The target was mouse glycine-N-acyltransferase-like protein 3 (Glyatl3).

Target sequence: MLVLKCSTKLFILENMLKSHFPESLKVYGAVMNINRGNPFQKEVVLDSWPNFKVIITRREREAETDNLDHYTNAYAVFYKDIRAYQQLLEEHDVINWDQVFQIQGLQSELYAASKAVAKARLLDLDINLASFKAVHFSPVSSVPDHSFLTGPTPRLTYLSVSDADLLNRTWSRGGNQQCLRYLANLIACFPSVCVRDEKGNPVSWGITDQFATMCHGYTLPDHRRKGYSRLVALTLARKLQSRGFPSQGNVLDDNLASINLLKSVQAEFLPCRFHRLILTPAAFSRQAHL

Starting binder sequence: SEPIEVYVVLTYPDGRETEYVFEVSPEMSVREVLEFIAEFGGFDPSKWRLTFDGEPLPLDQPLSDLGIEPGATLRIELKE

Folding the sequences together gives this model.
Amino acid sequence: MLVLKCSTKLFILENMLKSHFPESLKVYGAVMNINRGNPFQKEVVLDSWPNFKVIITRREREAETDNLDHYTNAYAVFYKDIRAYQQLLEEHDVINWDQVFQIQGLQSELYAASKAVAKARLLDLDINLASFKAVHFSPVSSVPDHSFLTGPTPRLTYLSVSDADLLNRTWSRGGNQQCLRYLANLIACFPSVCVRDEKGNPVSWGITDQFATMCHGYTLPDHRRKGYSRLVALTLARKLQSRGFPSQGNVLDDNLASINLLKSVQAEFLPCRFHRLILTPAAFSRQAHL
Amino acid sequence: SEPIEVYVVLTYPDGRETEYVFEVSPEMSVREVLEFIAEFGGFDPSKWRLTFDGEPLPLDQPLSDLGIEPGATLRIELKE
């Protein structure tokens, strides 16, 4: 096990990960953020250097201050060899298993391998898998399609941290204190775009997470069908690309509105899926009563 | 001094518009404001200019010297 701290090697790693797209995209996004001020206090774990077979990004242990905050305490994984992934996790303390946390990656064996590791370590925990389509915006051409905009000129700007409450209340997996702090931190640390009404309230928005993933795209019901979601998505993608970020996203199969939006802006559906595991130790299963 | 709210209008080739809403410092130079907008929108600032009342703004002057007040509407346009 190696924790890669050298800034020169981390920059080299960032470039090496490009040759492993799309499967490396989550790790790549985390490494880019580590190399650009490291606002989420993450570190890179490898099996070996420079000839690695496994890369895991994790929060520094000192930054893990809430063992219920699985939104923030998320690991991104890329492996060239699934057996090397299992071996690294079985033989070393790479993961803090004494919390509610996530494992994320773009490779199909991730769930089965992670479950096998938990079993080999005799851990009593629940693993909830969600699988998403993975998308990537092509390099932005200046091909503006404004025919979708209707009514008054939209007022486009950033989200502020105080807007996190609205995002928390409108997200199906939100509405709790951990999610509120997580969303406030995302807005504070990473790019966002919103349309505001004449009173200054957000009515359509999108943000970016710690893996440089475009996420939480939403338009209030009363403000739909004005082209706002397309404007927000295109603006955020262009902003990320100008900073050298991959402008990636994830969408559930049954989210037809978001899939149609992504098709309308000619986003590329990747030949892999995004896998998100939420791991809950048995000691925390009683949290369903809270 | 206190930030001011300004509107910046981008006009597309077909004449449609998008309005950006920013808080900027009156002490910021036109160059700094242009670079701020370009970073938000993902534009190359060297290819664009800011105009006010149809006139290109001088890059090295602060907004406060140019009569740009809270609620002012600027435009962002491609250079020729």

All structures and outcomes below were computed, not measured, and remain plausible but untested predictions.

## Design 1: G41D

G41D was predicted to impair binding severely relative to the starting binder, which remained the reference. G41, in the binder's first helix, had only grazed target R238, and with aspartate there the binder could not be placed reliably. An acid near an arginine might look attractive, but the site probably could not accommodate a charged group.

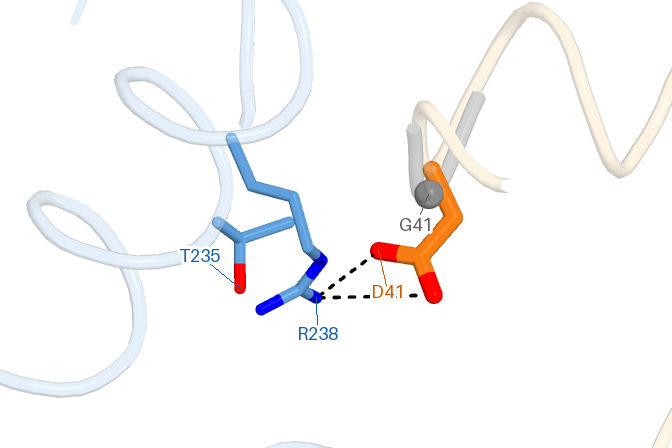
G41D is shown with target T235 and R238, with the old residue in gray, the new side chain in orange and target residues in blue. Dashes in these pictures mark polar contacts in a single prediction; some don't hold up in repeat predictions, and the text doesn't count them.

## Design 2: E39L

Computed binding went down sharply with E39L, and the mutation was dropped. E39, also in the binder's first helix, had formed a salt bridge with target R243. Leucine cannot pair with a charge, which may explain why no dependable complex emerged.

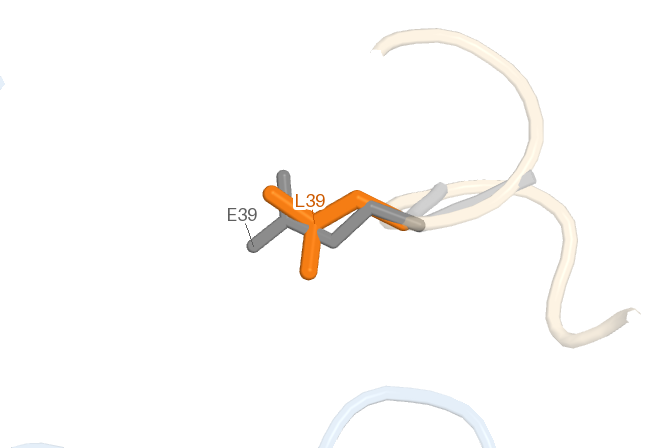
E39L is shown with the old binder laid onto the new pose and no target residue near enough to draw.

## Design 3: G41F

G41F was predicted to improve binding and became the reference. Where glycine had offered almost nothing, phenylalanine lay against target H146 and L156, while its backbone hydrogen-bonded to target R238. Together with the aspartate result, this suggested a space suited to a large nonpolar group.

The binder also shifted. Its E5 and R16 gained salt bridges to target R155 and D145, respectively, and its Y12 gained a hydrogen bond to the backbone of target H146. In exchange, binder R16 and E19 lost hydrogen bonds to the target backbone at L149 and P154, and binder T18 left target L156. The benefit may have come partly from this repositioning.

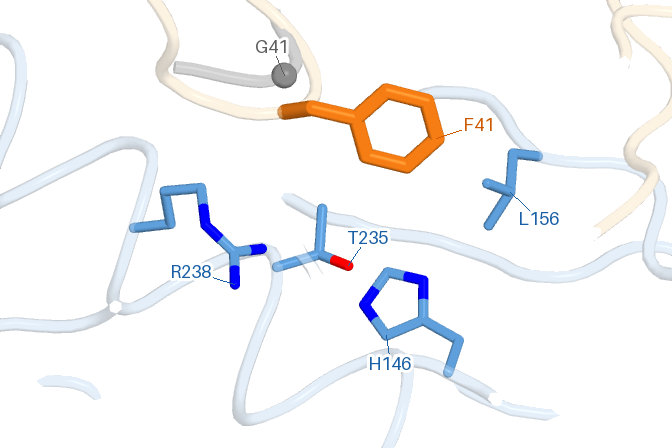
G41F is shown with target H146, L156, T235 and R238.

## Design 4: E39Q

E39Q was far inferior by the score to the G41F reference and was not kept. Binder E39 had still been paired with target R243, whereas the glutamine variant had no trustworthy placement. Glutamine preserves glutamate's size and much of its polarity, so this result and E39L both pointed to the negative charge as the useful feature.

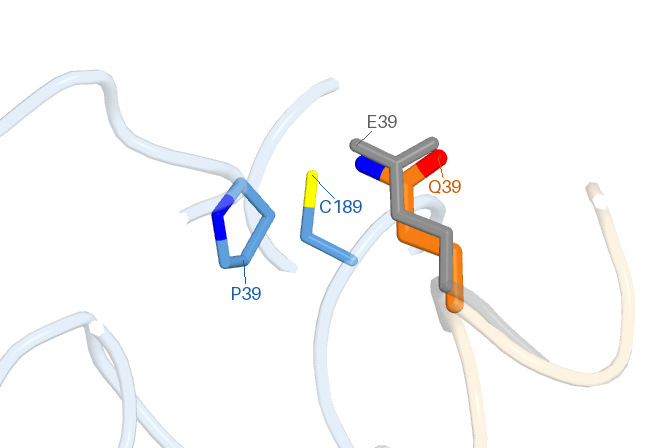
E39Q is shown with target P39 and C189, with the old binder laid onto the new pose.

## Design 5: F40Y+F43T

The pair F40Y+F43T was predicted to be very harmful, and the reference stood. In the binder's first helix, F40 had nestled against target L156, T157, Y158 and T235, while F43 in the following loop had rested on target P144. The mutant's position on the target was uncertain. Both mutations put hydroxyl groups where nonpolar rings had been, a possible burial penalty, but their effects could not be separated.

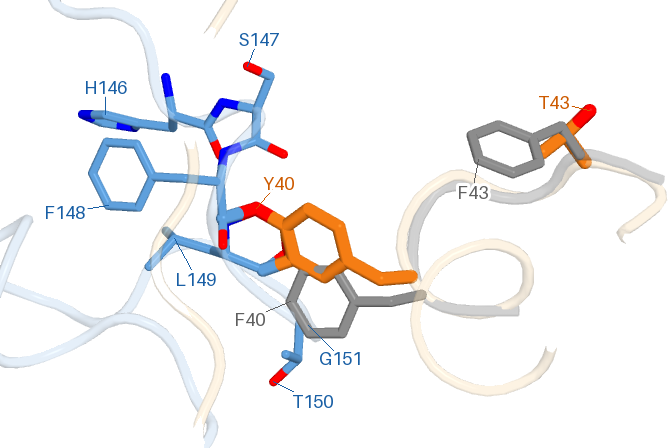
F40Y+F43T is shown with target H146 through G151, with the old binder laid onto the new pose.

## Design 6: Y20S+L78P

With Y20S+L78P, computed binding fell steeply, so neither mutation was retained. Y20, on the binder's second strand, had hydrogen-bonded to target H146 and pressed against H146, P154 and L156. Serine made only a hydrogen bond to the backbone of target L156. On the binder's fourth strand, L78 had brushed target V143, and proline made no lasting contact.

The binder moved, gaining some contacts but losing others, including its E5 salt bridge to target R155. Either the missing ring or a strand disrupted by proline could have been responsible.

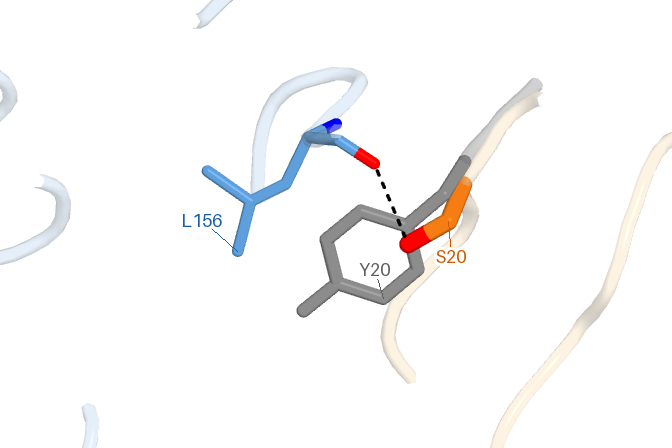
Y20S is shown with target L156, with the old binder laid onto the new pose.

## Design 7: F40Y+F43M

F40Y+F43M was predicted to impair binding greatly and was discarded. No reliable arrangement replaced the one in which binder F40 met the target patch around L156 and binder F43 met target P144. Keeping position 43 nonpolar thus brought no rescue. Suspicion fell on F40Y, shared with design 5, although it was never tried alone.

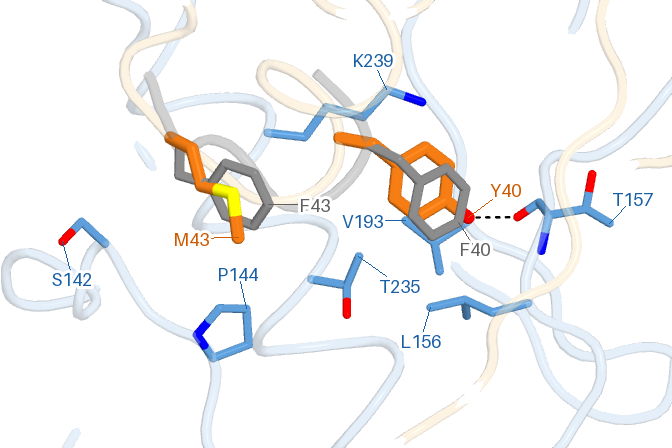
F40Y+F43M is shown with target S142, P144, L156, T157, V193, T235 and K239.

## Design 8: V21I+F43L

V21I+F43L was superior by the score, and both mutations joined G41F in the reference. On the binder's second strand, I21 did what valine had done, touching target T153 and R155 and pairing backbone to backbone with target P154 and L156. Binder L43 only skimmed target S142 and P144, whereas phenylalanine had sat against P144.

Isoleucine retains the branching that suits a strand and adds a little nonpolar surface. Still, the contacts did not explain the gain, and neither mutation could be credited alone.

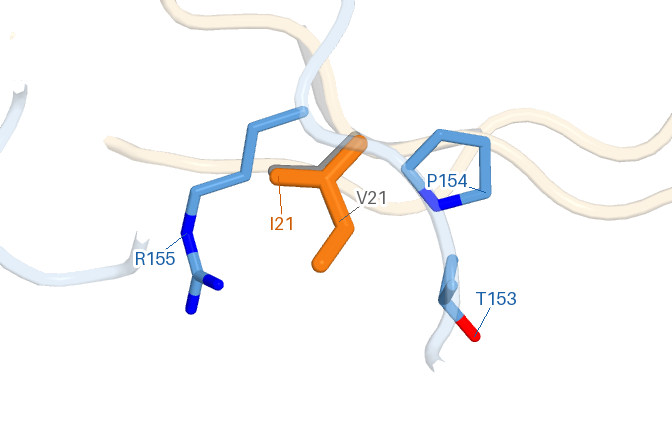
V21I is shown with target T153, P154 and R155.

## Design 9: Y12H

Y12H was predicted to be essentially neutral, leaving the reference unchanged. Y12, on the binder's first strand, had covered target P144, D145 and H146 and hydrogen-bonded to the backbone of H146 and S147. Histidine touched target D145 and bonded to the backbone of target P144 instead, while binder L10 picked up target V143. The new contacts apparently made up for the old.

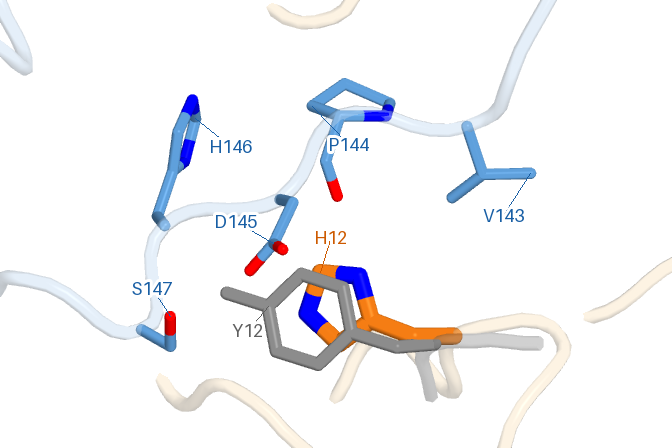
Y12H is shown with target V143 through S147.

## Design 10: E19L

Computed binding went down with E19L, which was not carried forward. E19, on the binder's second strand, had both touched and hydrogen-bonded to target T153. Leucine kept the contact but could not make the bond. Binder Y7 also lost target T153, and binder Y20 lost its hold on target H146. These losses seemed to outweigh new hydrogen bonds from binder Y12, R16 and E39.

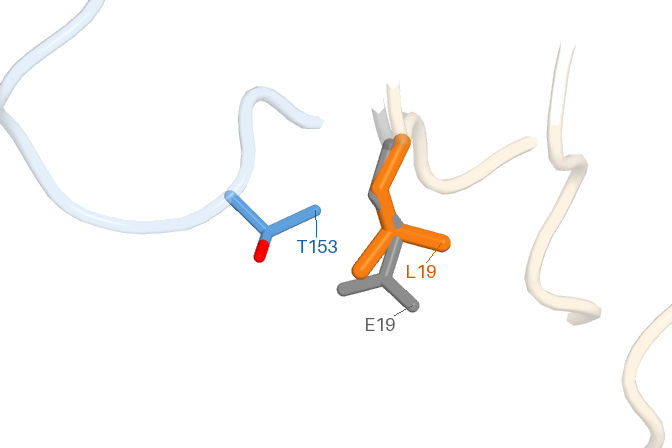
E19L is shown with target T153.

## Design 11: Y12I

Y12I was predicted to be helpful and was added to the reference. Isoleucine gave up tyrosine's hydrogen bonds to the target backbone at H146 and S147 and settled against target V143 and D145. Elsewhere, binder F40 gained target V193 and binder L43 closed onto target P144, while binder E39 lost contact with target K239.

As histidine had suggested, tyrosine's particular hydrogen bonds appeared dispensable. A compact, strand-favoring hydrophobic residue may have let the neighboring nonpolar groups seat better.

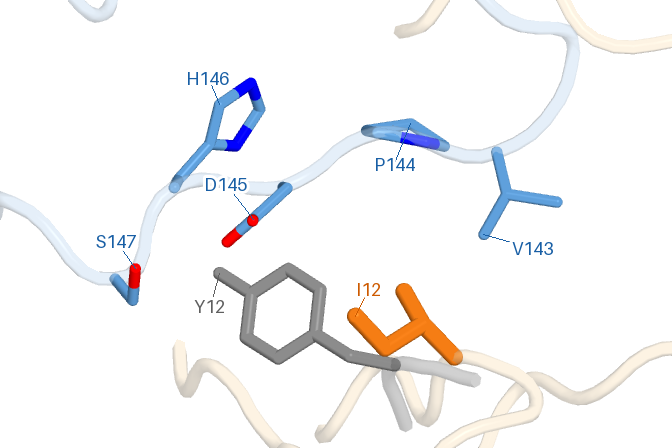
Y12I is shown with target V143 through S147.

## Design 12: F40V

F40V was inferior by the score, so the reference kept its phenylalanine. Valine still met target L156, T157 and Y158, but lost the contacts with target V193 and T235 and the backbone hydrogen bond to target K239. Binder I12 and P13 also left target V143, and binder R16 traded its salt bridge with target D145 for a hydrogen bond to target S147. Valine was probably too short to fill the site, despite being nonpolar.

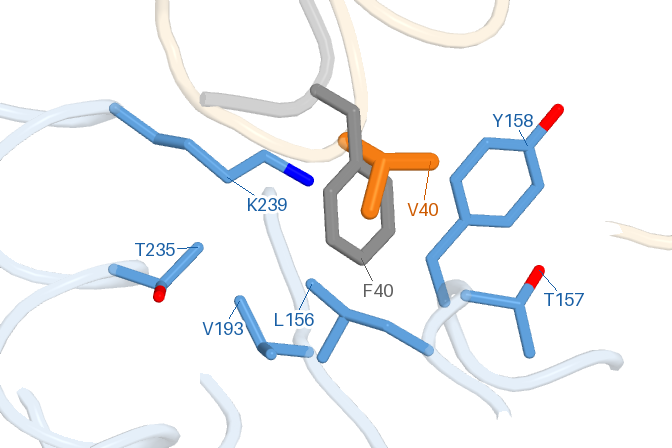
F40V is shown with target L156, T157, Y158, V193, T235 and K239.

## Design 13: F36V+W48V

F36V+W48V was predicted to be highly harmful and was set aside. F36, in the binder's first helix, had leaned on target Y158, and W48, on its third strand, on target V143. With both rings removed, no convincing bound arrangement was found. Lost interface surface or looser packing within the binder could have contributed, and the blame could not be assigned to one mutation.

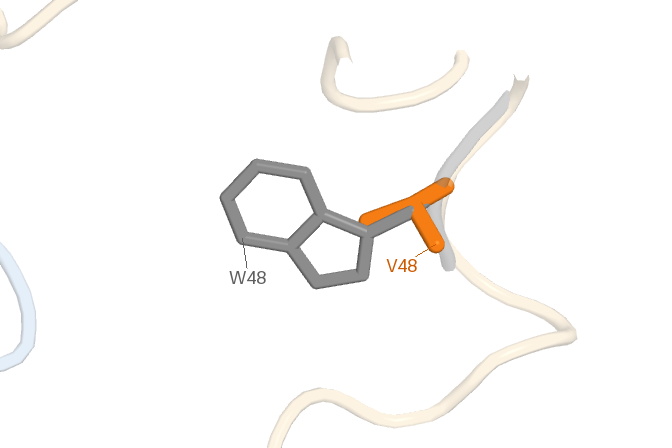
W48V is shown with the old binder laid onto the new pose and no target residue near enough to draw.

## Design 14: Y20M

Y20M sent computed binding far down, and the reference was retained. Binder Y20 had hydrogen-bonded to target H146 and lain against target L156. Methionine touched target H146, P154, L156 and L231 but lacked the hydrogen bond. Despite some gains elsewhere, binder F36 and F40 both lost target Y158, and binder E5 no longer lay against target R155. Tyrosine's rigid ring and hydroxyl may have aligned the wider interface, a reading also consistent with design 6.

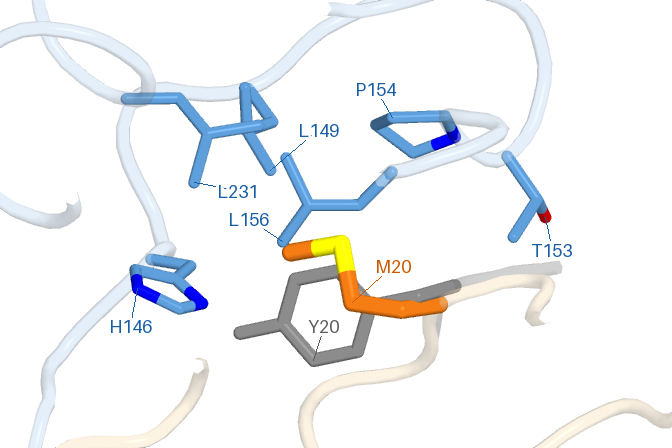
Y20M is shown with target H146, L149, T153, P154, L156 and L231.

## What the predictions favored

The best binder was design 11, carrying Y12I+V21I+G41F+F43L. It was far superior to the start by the score, and its interface was predicted with confidence.

Final binder sequence: SEPIEVYVVLTIPDGRETEYIFEVSPEMSVREVLEFIAEFFGLDPSKWRLTFDGEPLPLDQPLSDLGIEPGATLRIELKE

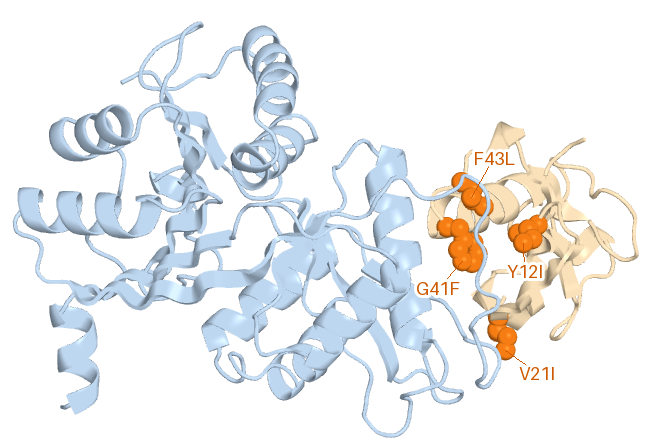
The whole final complex is shown with the target in pale blue, the binder in pale orange and side chains that differ from the start as orange spheres.

The predictions favored large nonpolar rings on the binder's first helix, facing the target surface around L156 and Y158. Binder F40 reached on to target V193 and T235, and binder F41 spanned target H146 and L156. Alongside them, the binder's second strand paired with the target backbone through position 21, where valine or isoleucine fitted, and did best with hydrogen bonds from E19 to target T153 and from Y20 to target H146.

Near target V143 and P144, the preferred binder presented hydrophobic side chains, including I12, L43 and W48, with R16 pairing with target D145. Glutamate was also favored at binder position 39, although its salt bridge was not among the final contacts.

The changes to avoid in the binder, by these predictions, were an acid at 41, a neutral residue at 39, a small side chain at 40, leucine at 19 and loss of the tyrosine at 20. F40Y, F43T, F43M, L78P, F36V and W48V appeared only in disfavored pairs, so their individual costs remained unresolved.